A phenylalanine, set on a helix among lysines and arginines, marks this site on the ribonuclease P protein component from unclassified Candidatus Gracilibacteria. The binder facing it is a 63-residue miniprotein of two helices joined by a long loop. Every structure and every verdict on binding here comes from computation, not experiment.

Target sequence: MIAKKYRLSEREIKRVFREKKPFFSSMMVANVRKNNFSHARVGILLSGKNTPGSVNRNAFRRLFYKSAWKILESEYDVVVVLKKGTKLSHKNPQDLENFQQNLDFIFQKILSQ

Starting binder: SARERYLERLIVVAENVLDTLENGFQFPDPESEDGLTEEEQIQSLIAFFKRYRADAQRELAAA

Modelled complex:
């Protein structure tokens, strides 16, 4: 599990959405705001419609935080949401791979801005 | 226009966030500076995103 200082609270999520820049991939949107810290803060919002079942959601949340190491040294607050209609199952290897590829793409876009 | 397309995307994002919050969302490690319960934090976000969506809809309608 990612260290607490890299996670976003309810208040911080609101701050991101007040003045954010969106980055899109095929299945997700990253909502990004530059912060004044020496590190990123990250979070992903997973719904029961996109990721049915709590075990399933926890699996993708863990994969998200594991993948987030690429952006942790940046000065960005990042909230990721899935696009409507996206369906993910941790029992489907293609879903895991597609999710990882979408994250890698979107984090690279954020870093290269 | 580019502004109108942007507002449409913001509305879609807000709708996705609201759907998430209203369908079993849980913070991985709930924390509150103000002593709020997890449920109170979730309701606060719901209220915020309803206003966010309404503001975007209003601007789009006025464009």
């Amino acid at each position: 599990m990612i260290a607490k200082k890299y996670r976003l609270s309810e208040r911080e999520i609101k701050r991101v959405f007040r003045e954010k820049k969106p980055f899109f991939s095929s299945m997700m949107v990253a909502n990004v705001r530059k912060n004044n810290f020496s590190h990123a803060r990250v979070g992903i919002l997973l719904s029961g419609k996109n990721t049915p079942g709590s075990v399933n959601r926890n699996a993708f949340r863990r994969l998200f935080y594991k993948s987030a190491w690429k952006i942790l040294e940046s000065e960005y607050d990042v909230v990721v949401v899935l696009k409507k209609g996206t369906k993910l199952s941790h029992k489907n290897p293609q879903d895991l791979e597609n999710f990882q590829q979408n994250l890698d793409f979107i984090f690279q876009k954020i870093l290269s801005q | 226009s580019a502004r109108e397309r942007y507002l449409e995307r913001l509305i879609v994002v807000a709708e996705n966030v609201l759907d998430t919050l209203e369908n079993g969302f849980q913070f991985p490690d709930p924390e509150s500076e103000d002593g709020l319960t997890e449920e109170e934090q979730i309701q606060s976000l719901i209220a915020f995103f309803k206003r966010y969506r309404a503001d975007a809809q209003r601007e789009l309608a006025a464009a």

Each mutant is made from the best design so far, the incumbent, and compared with it. Mutations always refer to the binder.

We begin with N23→H in the loop, where the asparagine makes a backbone-to-backbone hydrogen bond with the target's G48. Predicted binding is essentially unchanged, and the starting design remains the incumbent. Histidine keeps the bond and adds contact with the target's K49. A main-chain bond needs no particular side chain, which probably explains the tolerance.

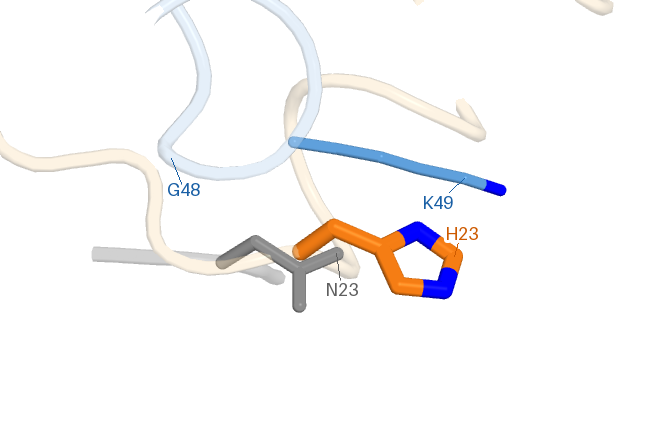
N23→H beside the target's G48 and K49, with the old side chain gray, the new one orange and target residues blue. These views use one predicted model apiece and draw its polar contacts as dashes; the text goes by what most predictions agree on, which may be fewer bonds.

T20→L changes a first-helix threonine that rests against the target's L45, L46 and S47. The mutant is predicted to bind more weakly and is set aside. It cannot be placed reliably on the target, so its contacts are unknown. Leucine is longer and lacks the hydroxyl, and either difference could matter.

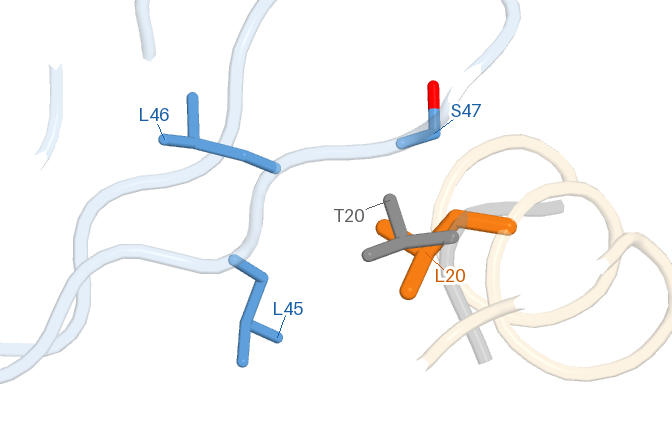
T20→L with the target's L45, L46 and S47.

On the second helix, Y52→Q replaces a ring lying against the target's F17, the phenylalanine that marks the site. Predicted binding stays about level, so tyrosine is retained. Glutamine hydrogen-bonds to the backbone of that same residue, while the binder's V13, V17 and F27 lose some packing. The polar gain may offset the nonpolar losses.

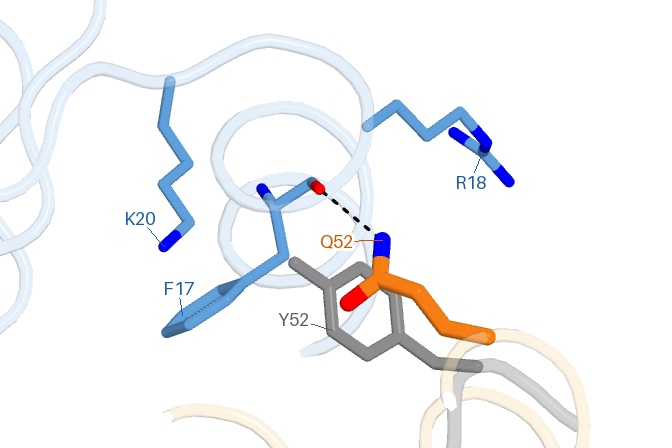
Y52→Q near the target's F17, R18 and K20.

T20→F puts an aromatic ring where threonine meets the target's L45 to S47. Predicted binding is sharply reduced, and no dependable complex emerges. Together with leucine, this suggests that there is little room here, however well a hydrophobic group might seem to suit the target's leucines.

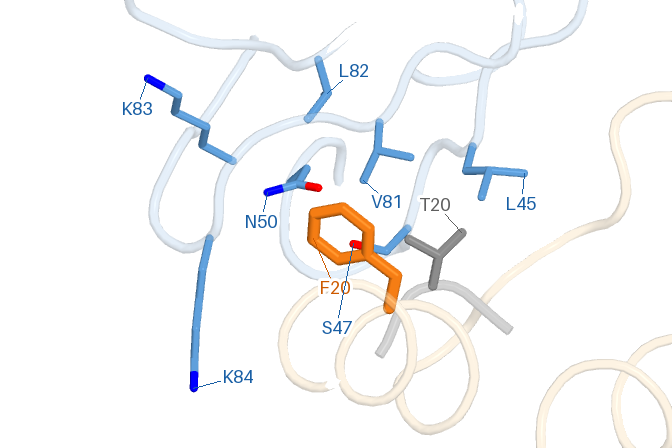
T20→F amid the target's L45, S47, N50 and V81 to K84.

T20→R offers the same stretch of target a long, flexible, charged side chain. This mutant is predicted to bind far more weakly, again with no trustworthy pose. The replacements differ in chemistry, but all are larger than threonine, making crowding the simplest inference. Threonine stays.

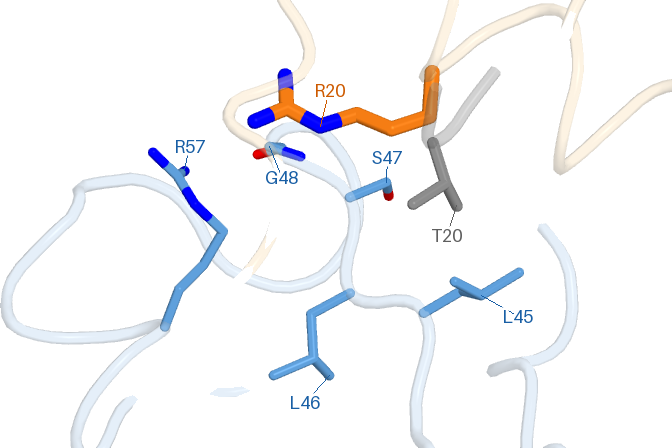
T20→R with the target's L45 to G48 and R57.

E4→A/E22→Q/E33→P removes three acids. E4 and E22, on the first helix, have no lasting contact with the target, while E33 in the loop forms a salt bridge with the target's R11. Predicted binding is improved, and this mutant becomes the incumbent. A4 and Q22 still make no lasting contact, P33 only grazes that arginine, and the binder's S44 now also packs against the target's E10. These contacts do not readily explain the gain. Proline might stiffen the loop, but its share cannot be separated.

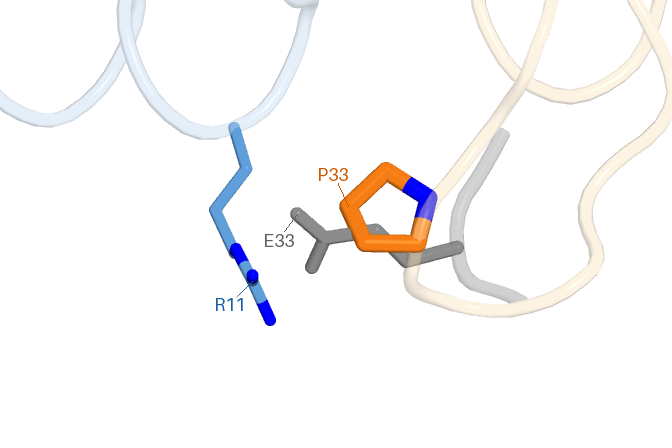
E33→P beside the target's R11.

Next comes F25→H/P33→A/S44→M. F25 lies against the target's L45, P33 brushes its R11, and S44 hydrogen-bonds to its E10 and K14. Predicted binding is reduced, and the incumbent stands. H25 keeps its neighbor and adds a hydrogen bond to the backbone of the target's L46, but A33 loses touch, and M44 merely leans on the target's E10. The lost serine bonds are one plausible cost among these changes.

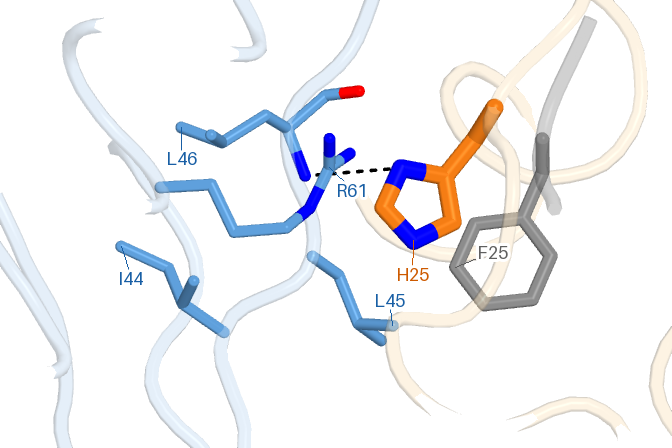
F25→H with the target's I44, L45, L46 and R61.

In R9→K/L10→M/D29→Q/F49→M, the first two positions touch the target's F24 and, faintly, K20. D29 forms a salt bridge with the target's K4, and F49 covers its I13 and F17. Predicted binding is about the same, and none of the mutations is kept. K9 and M10 sit much as their predecessors did, Q29 touches the lysine without pairing charges, and M49 retains only the phenylalanine contact. These substitutions appear tolerable as a set, though opposing effects could cancel.

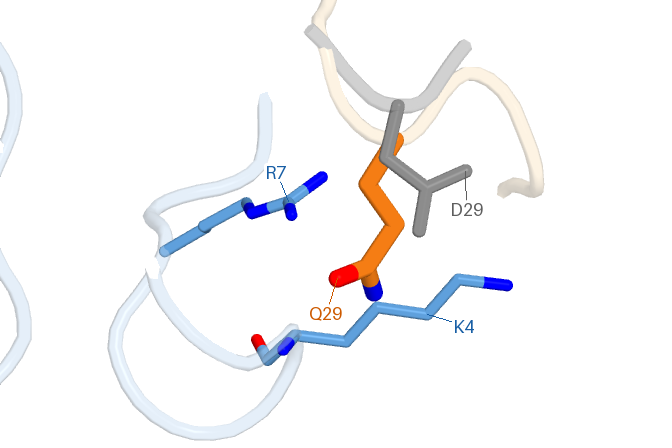
D29→Q near the target's K4 and R7.

S44→A removes just the hydroxyl through which this second-helix serine can bond to the target's E10 and K14. The mutant is predicted to bind more weakly, so serine remains. Alanine still touches the glutamate but, like methionine, makes neither hydrogen bond. A hydroxyl can both donate and accept, which seems to suit a position between an acid and a base.

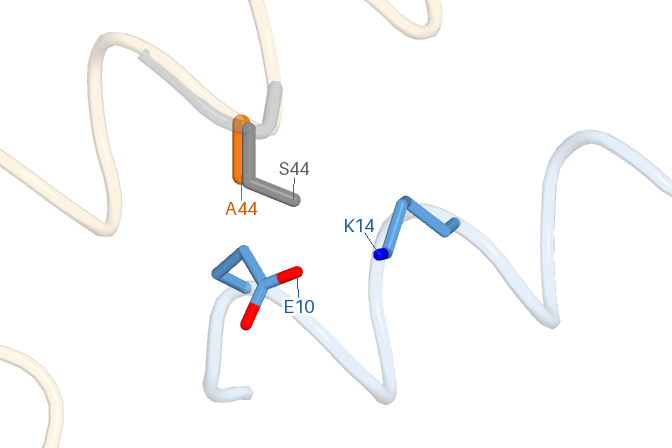
S44→A with the target's E10 and K14.

D19→K reverses the charge of a first-helix residue that engages the target's K49 through a salt bridge and a hydrogen bond to its backbone. Predicted binding is reduced, and the aspartate is kept. The new lysine lies close to the target's K49 and K84, so attraction has probably given way to repulsion.

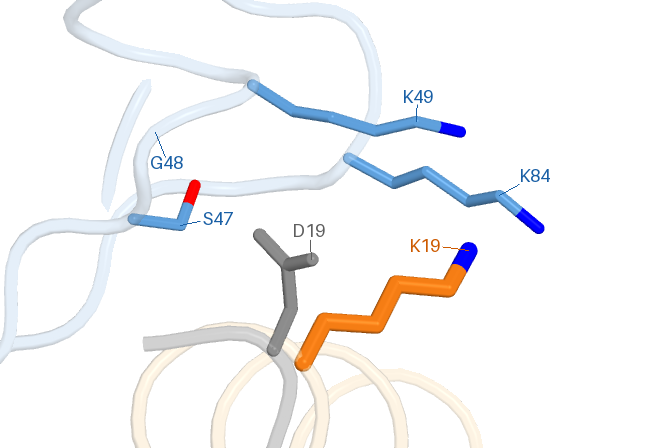
D19→K near the target's S47, G48, K49 and K84.

E8→R/G24→N/Q26→R/F48→E alters three positions with no lasting target contact, along with F48, which lies across the target's K14, F17 and R18. Predicted binding is greatly improved, giving a new incumbent. E48 stays against the lysine and forms a salt bridge with the arginine, and an acid plausibly suits these basic neighbors better than a ring. N24 adds a backbone-to-backbone bond with the target's G48, R26 skims its R61, and R8 stays clear. The first helix also shifts its contacts: Y6 bonds to the backbone of the target's K20, and L10 settles against the target's K20 and P22, while a few packing contacts elsewhere disappear. The credit belongs to the four mutations together.

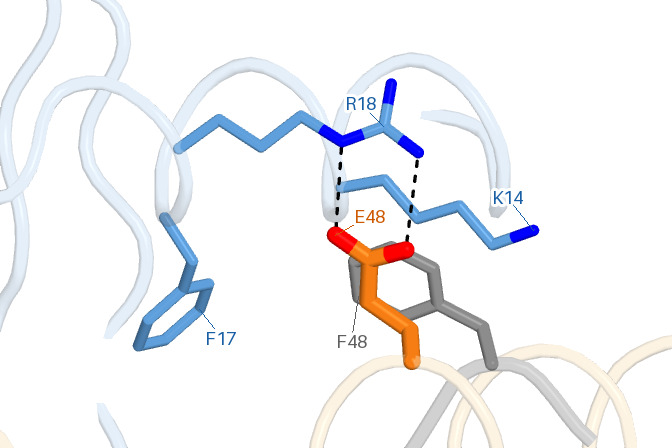
F48→E with the target's K14, F17 and R18.

D19→N/F25→M/E31→I/F49→M changes two acids and two rings. D19 and E31 pair with the target's K49 and K4, while F25 and F49 touch its L45 and F17. Predicted binding falls steeply, and the mutant is discarded. With no credible pose to inspect, the cause is uncertain, though neutralizing both acids could be costly against so basic a surface.

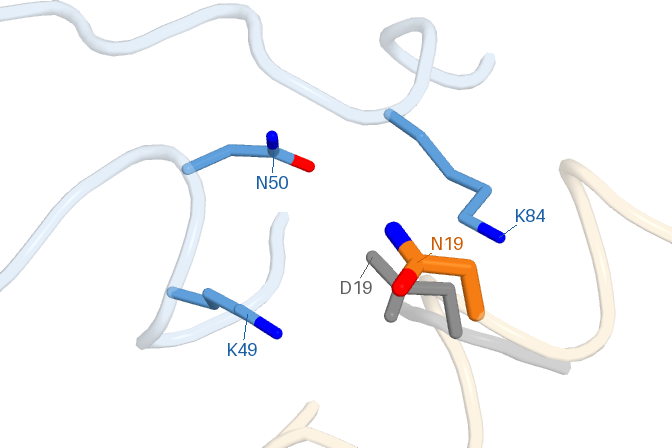
D19→N near the target's K49, N50 and K84.

In V12→D/D19→W/D29→V/L45→I, V12 lightly contacts the target's F24, and D19 and D29 pair with its K49 and R7. The binder's L45 nestles among the target's E10, I13 and K14. The mutant is predicted to bind much more weakly and is dropped. Its placement is unresolved. Lost charge pairs or the altered branching at position 45 could contribute, but none is tested alone.

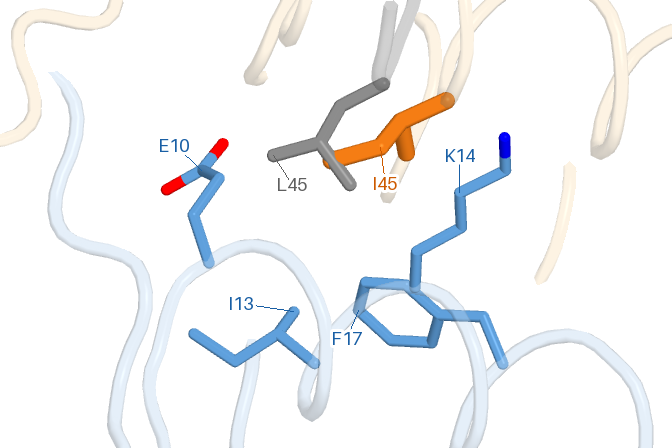
L45→I with the target's E10, I13, K14 and F17.

V13→I adds one methylene group to a first-helix valine surrounded by the target's F17, P22, F24 and V29. Predicted binding is greatly reduced, so valine stays. Isoleucine keeps only the target's F17 and V29 as partners, and the binder's Y6 and L10 lose their hold on the target's K20 and P22. The extra bulk seems to nudge this end of the helix away, showing how much a conservative mutation can matter in a snug pocket.

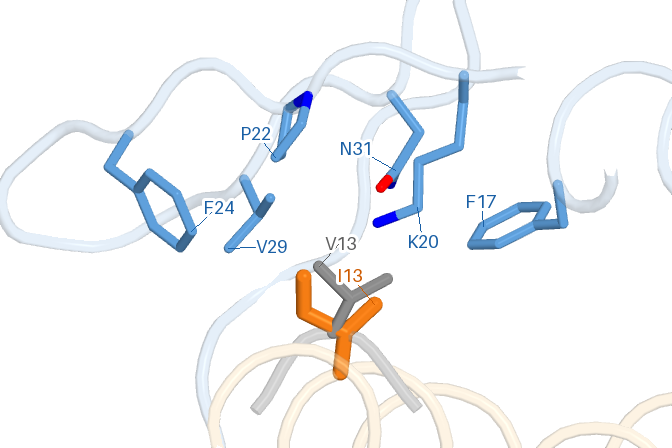
V13→I among the target's F17, K20, P22, F24, V29 and N31.

R9→S/V17→D/N24→H involves an arginine lying on the target's F24, a valine against its F17 and V81, and an asparagine bonded through the backbone to its G48. Predicted binding is much weaker, and the incumbent holds. No convincing complex is obtained. Forcing an aspartate against nonpolar side chains is a likely penalty, although the other mutations may share responsibility.

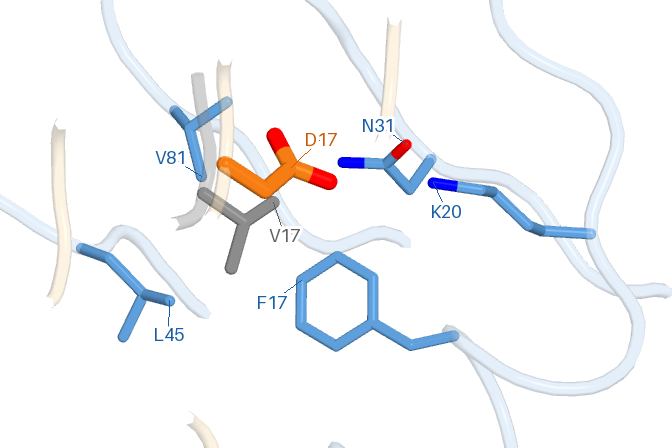
V17→D near the target's F17, K20, N31, L45 and V81.

P28→E replaces a loop proline that rests against the target's R61. The mutant is predicted to bind more tightly and takes over as incumbent. Glutamate forms a salt bridge with that arginine, hydrogen-bonds to the target's Y65 and reaches its M1. Since this mutation stands alone, the gain belongs to it, probably because a carboxylate satisfies polar partners that proline could only touch.

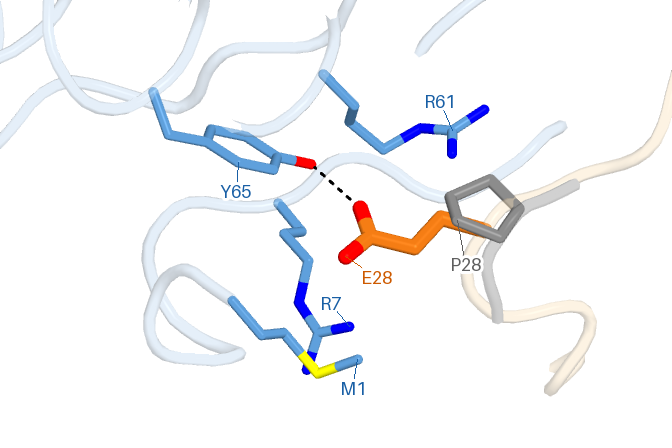
P28→E with the target's M1, R7, R61 and Y65.

Y6→R/N23→L/E31→M/L45→E spans much of the interface. Y6 and N23 bond to the target's backbone at K20 and G48, E31 pairs with its K4, and the binder's L45 sits against its E10, I13 and K14. Predicted binding drops heavily, and nothing is carried forward. The model settles on no reliable arrangement. An acid at position 45 would face an isoleucine and another acid, a possible cause among several.

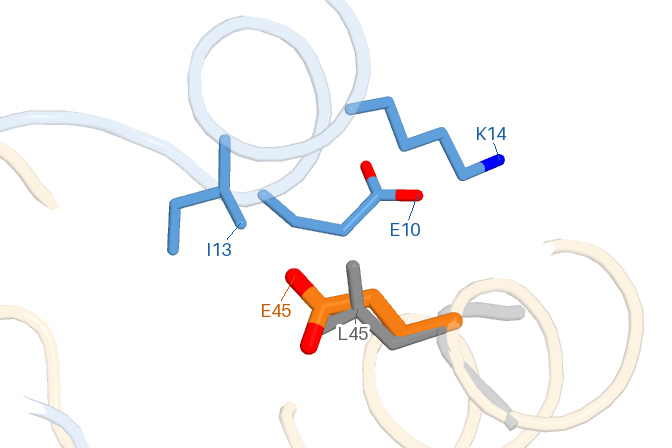
L45→E, with the mutant laid onto the earlier design's pose, beside the target's E10, I13 and K14.

With L10→M/F25→W/E31→N, the residues replaced are a leucine against the target's K20 and P22, a phenylalanine against its L45, and a glutamate paired with its K4. This mutant is predicted to bind far more weakly and is rejected. Its pose is too uncertain to interpret. Tryptophan may be too bulky, or the salt bridge may be missed, as in the other combinations that remove E31.

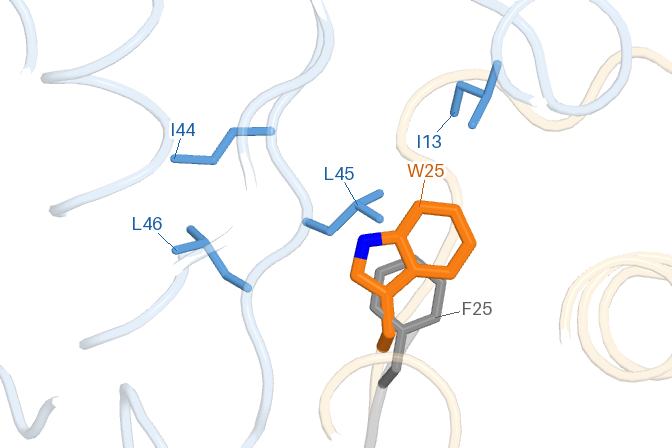
F25→W near the target's I13, I44, L45 and L46.

E28→Y/D29→W/Q41→N puts aromatic rings in place of two loop acids and shortens a second-helix glutamine. E28 engages the target's R61 and Y65, D29 pairs with its K4 and R7, and Q41 touches its E10. Predicted binding is severely reduced, leaving the incumbent in place. No dependable pose is found, but the loss of charge complementarity along the loop is a reasonable suspect.

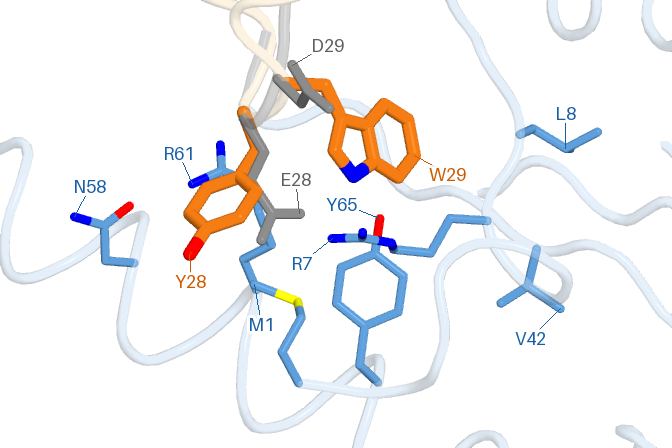
E28→Y and D29→W with the target's M1, R7, L8, V42, N58, R61 and Y65.

The best design overall carries E4→A/E8→R/E22→Q/G24→N/Q26→R/P28→E/E33→P/F48→E. It is predicted to bind far more tightly than the starting binder, and its interface is modelled with confidence.

Final binder: SARARYLRRLIVVAENVLDTLQNNFRFEDPESPDGLTEEEQIQSLIAEFKRYRADAQRELAAA

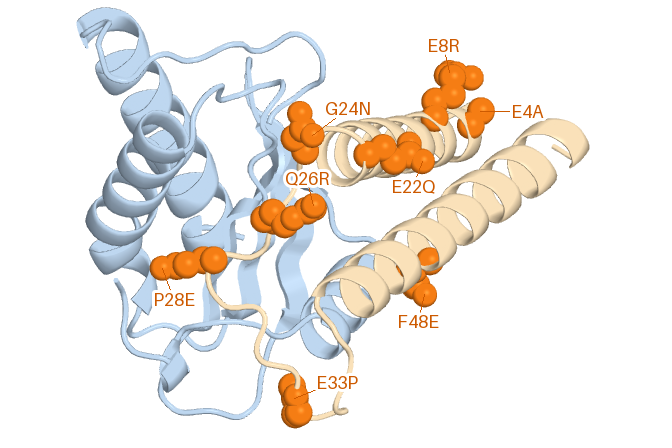
The whole final complex, with the target pale blue, the binder pale orange and side chains that differ from the start as orange spheres.

For this target, the predictions favor a closely fitted nonpolar center. The binder's V13, V17 and F49 gather around the target's F17, with L10, F25 and L45 covering neighboring surface. Size matters most clearly at positions 13 and 20, where valine and threonine outperform every larger replacement tried. Positions 23 and 24 hold the target's G48 through their backbones, and a hydroxyl at position 44 links its E10 and K14.

Around that center, the predictions favor acids placed within reach of the target's basic residues: D19 for K49, E28 for R61, D29 and E31 for K4 and R7, and E48 for R18. The evidence is direct at positions 19 and 28 and comes from combined mutations elsewhere. Not every salt bridge is needed, since those of E33 and D29 can each be lost without a predicted penalty in the right combination. The changes to avoid are extra bulk at 13 or 20, a positive charge at 19, loss of the hydroxyl at 44 and, more tentatively, acids at the nonpolar positions 17 and 45 or removal of several interface acids at once.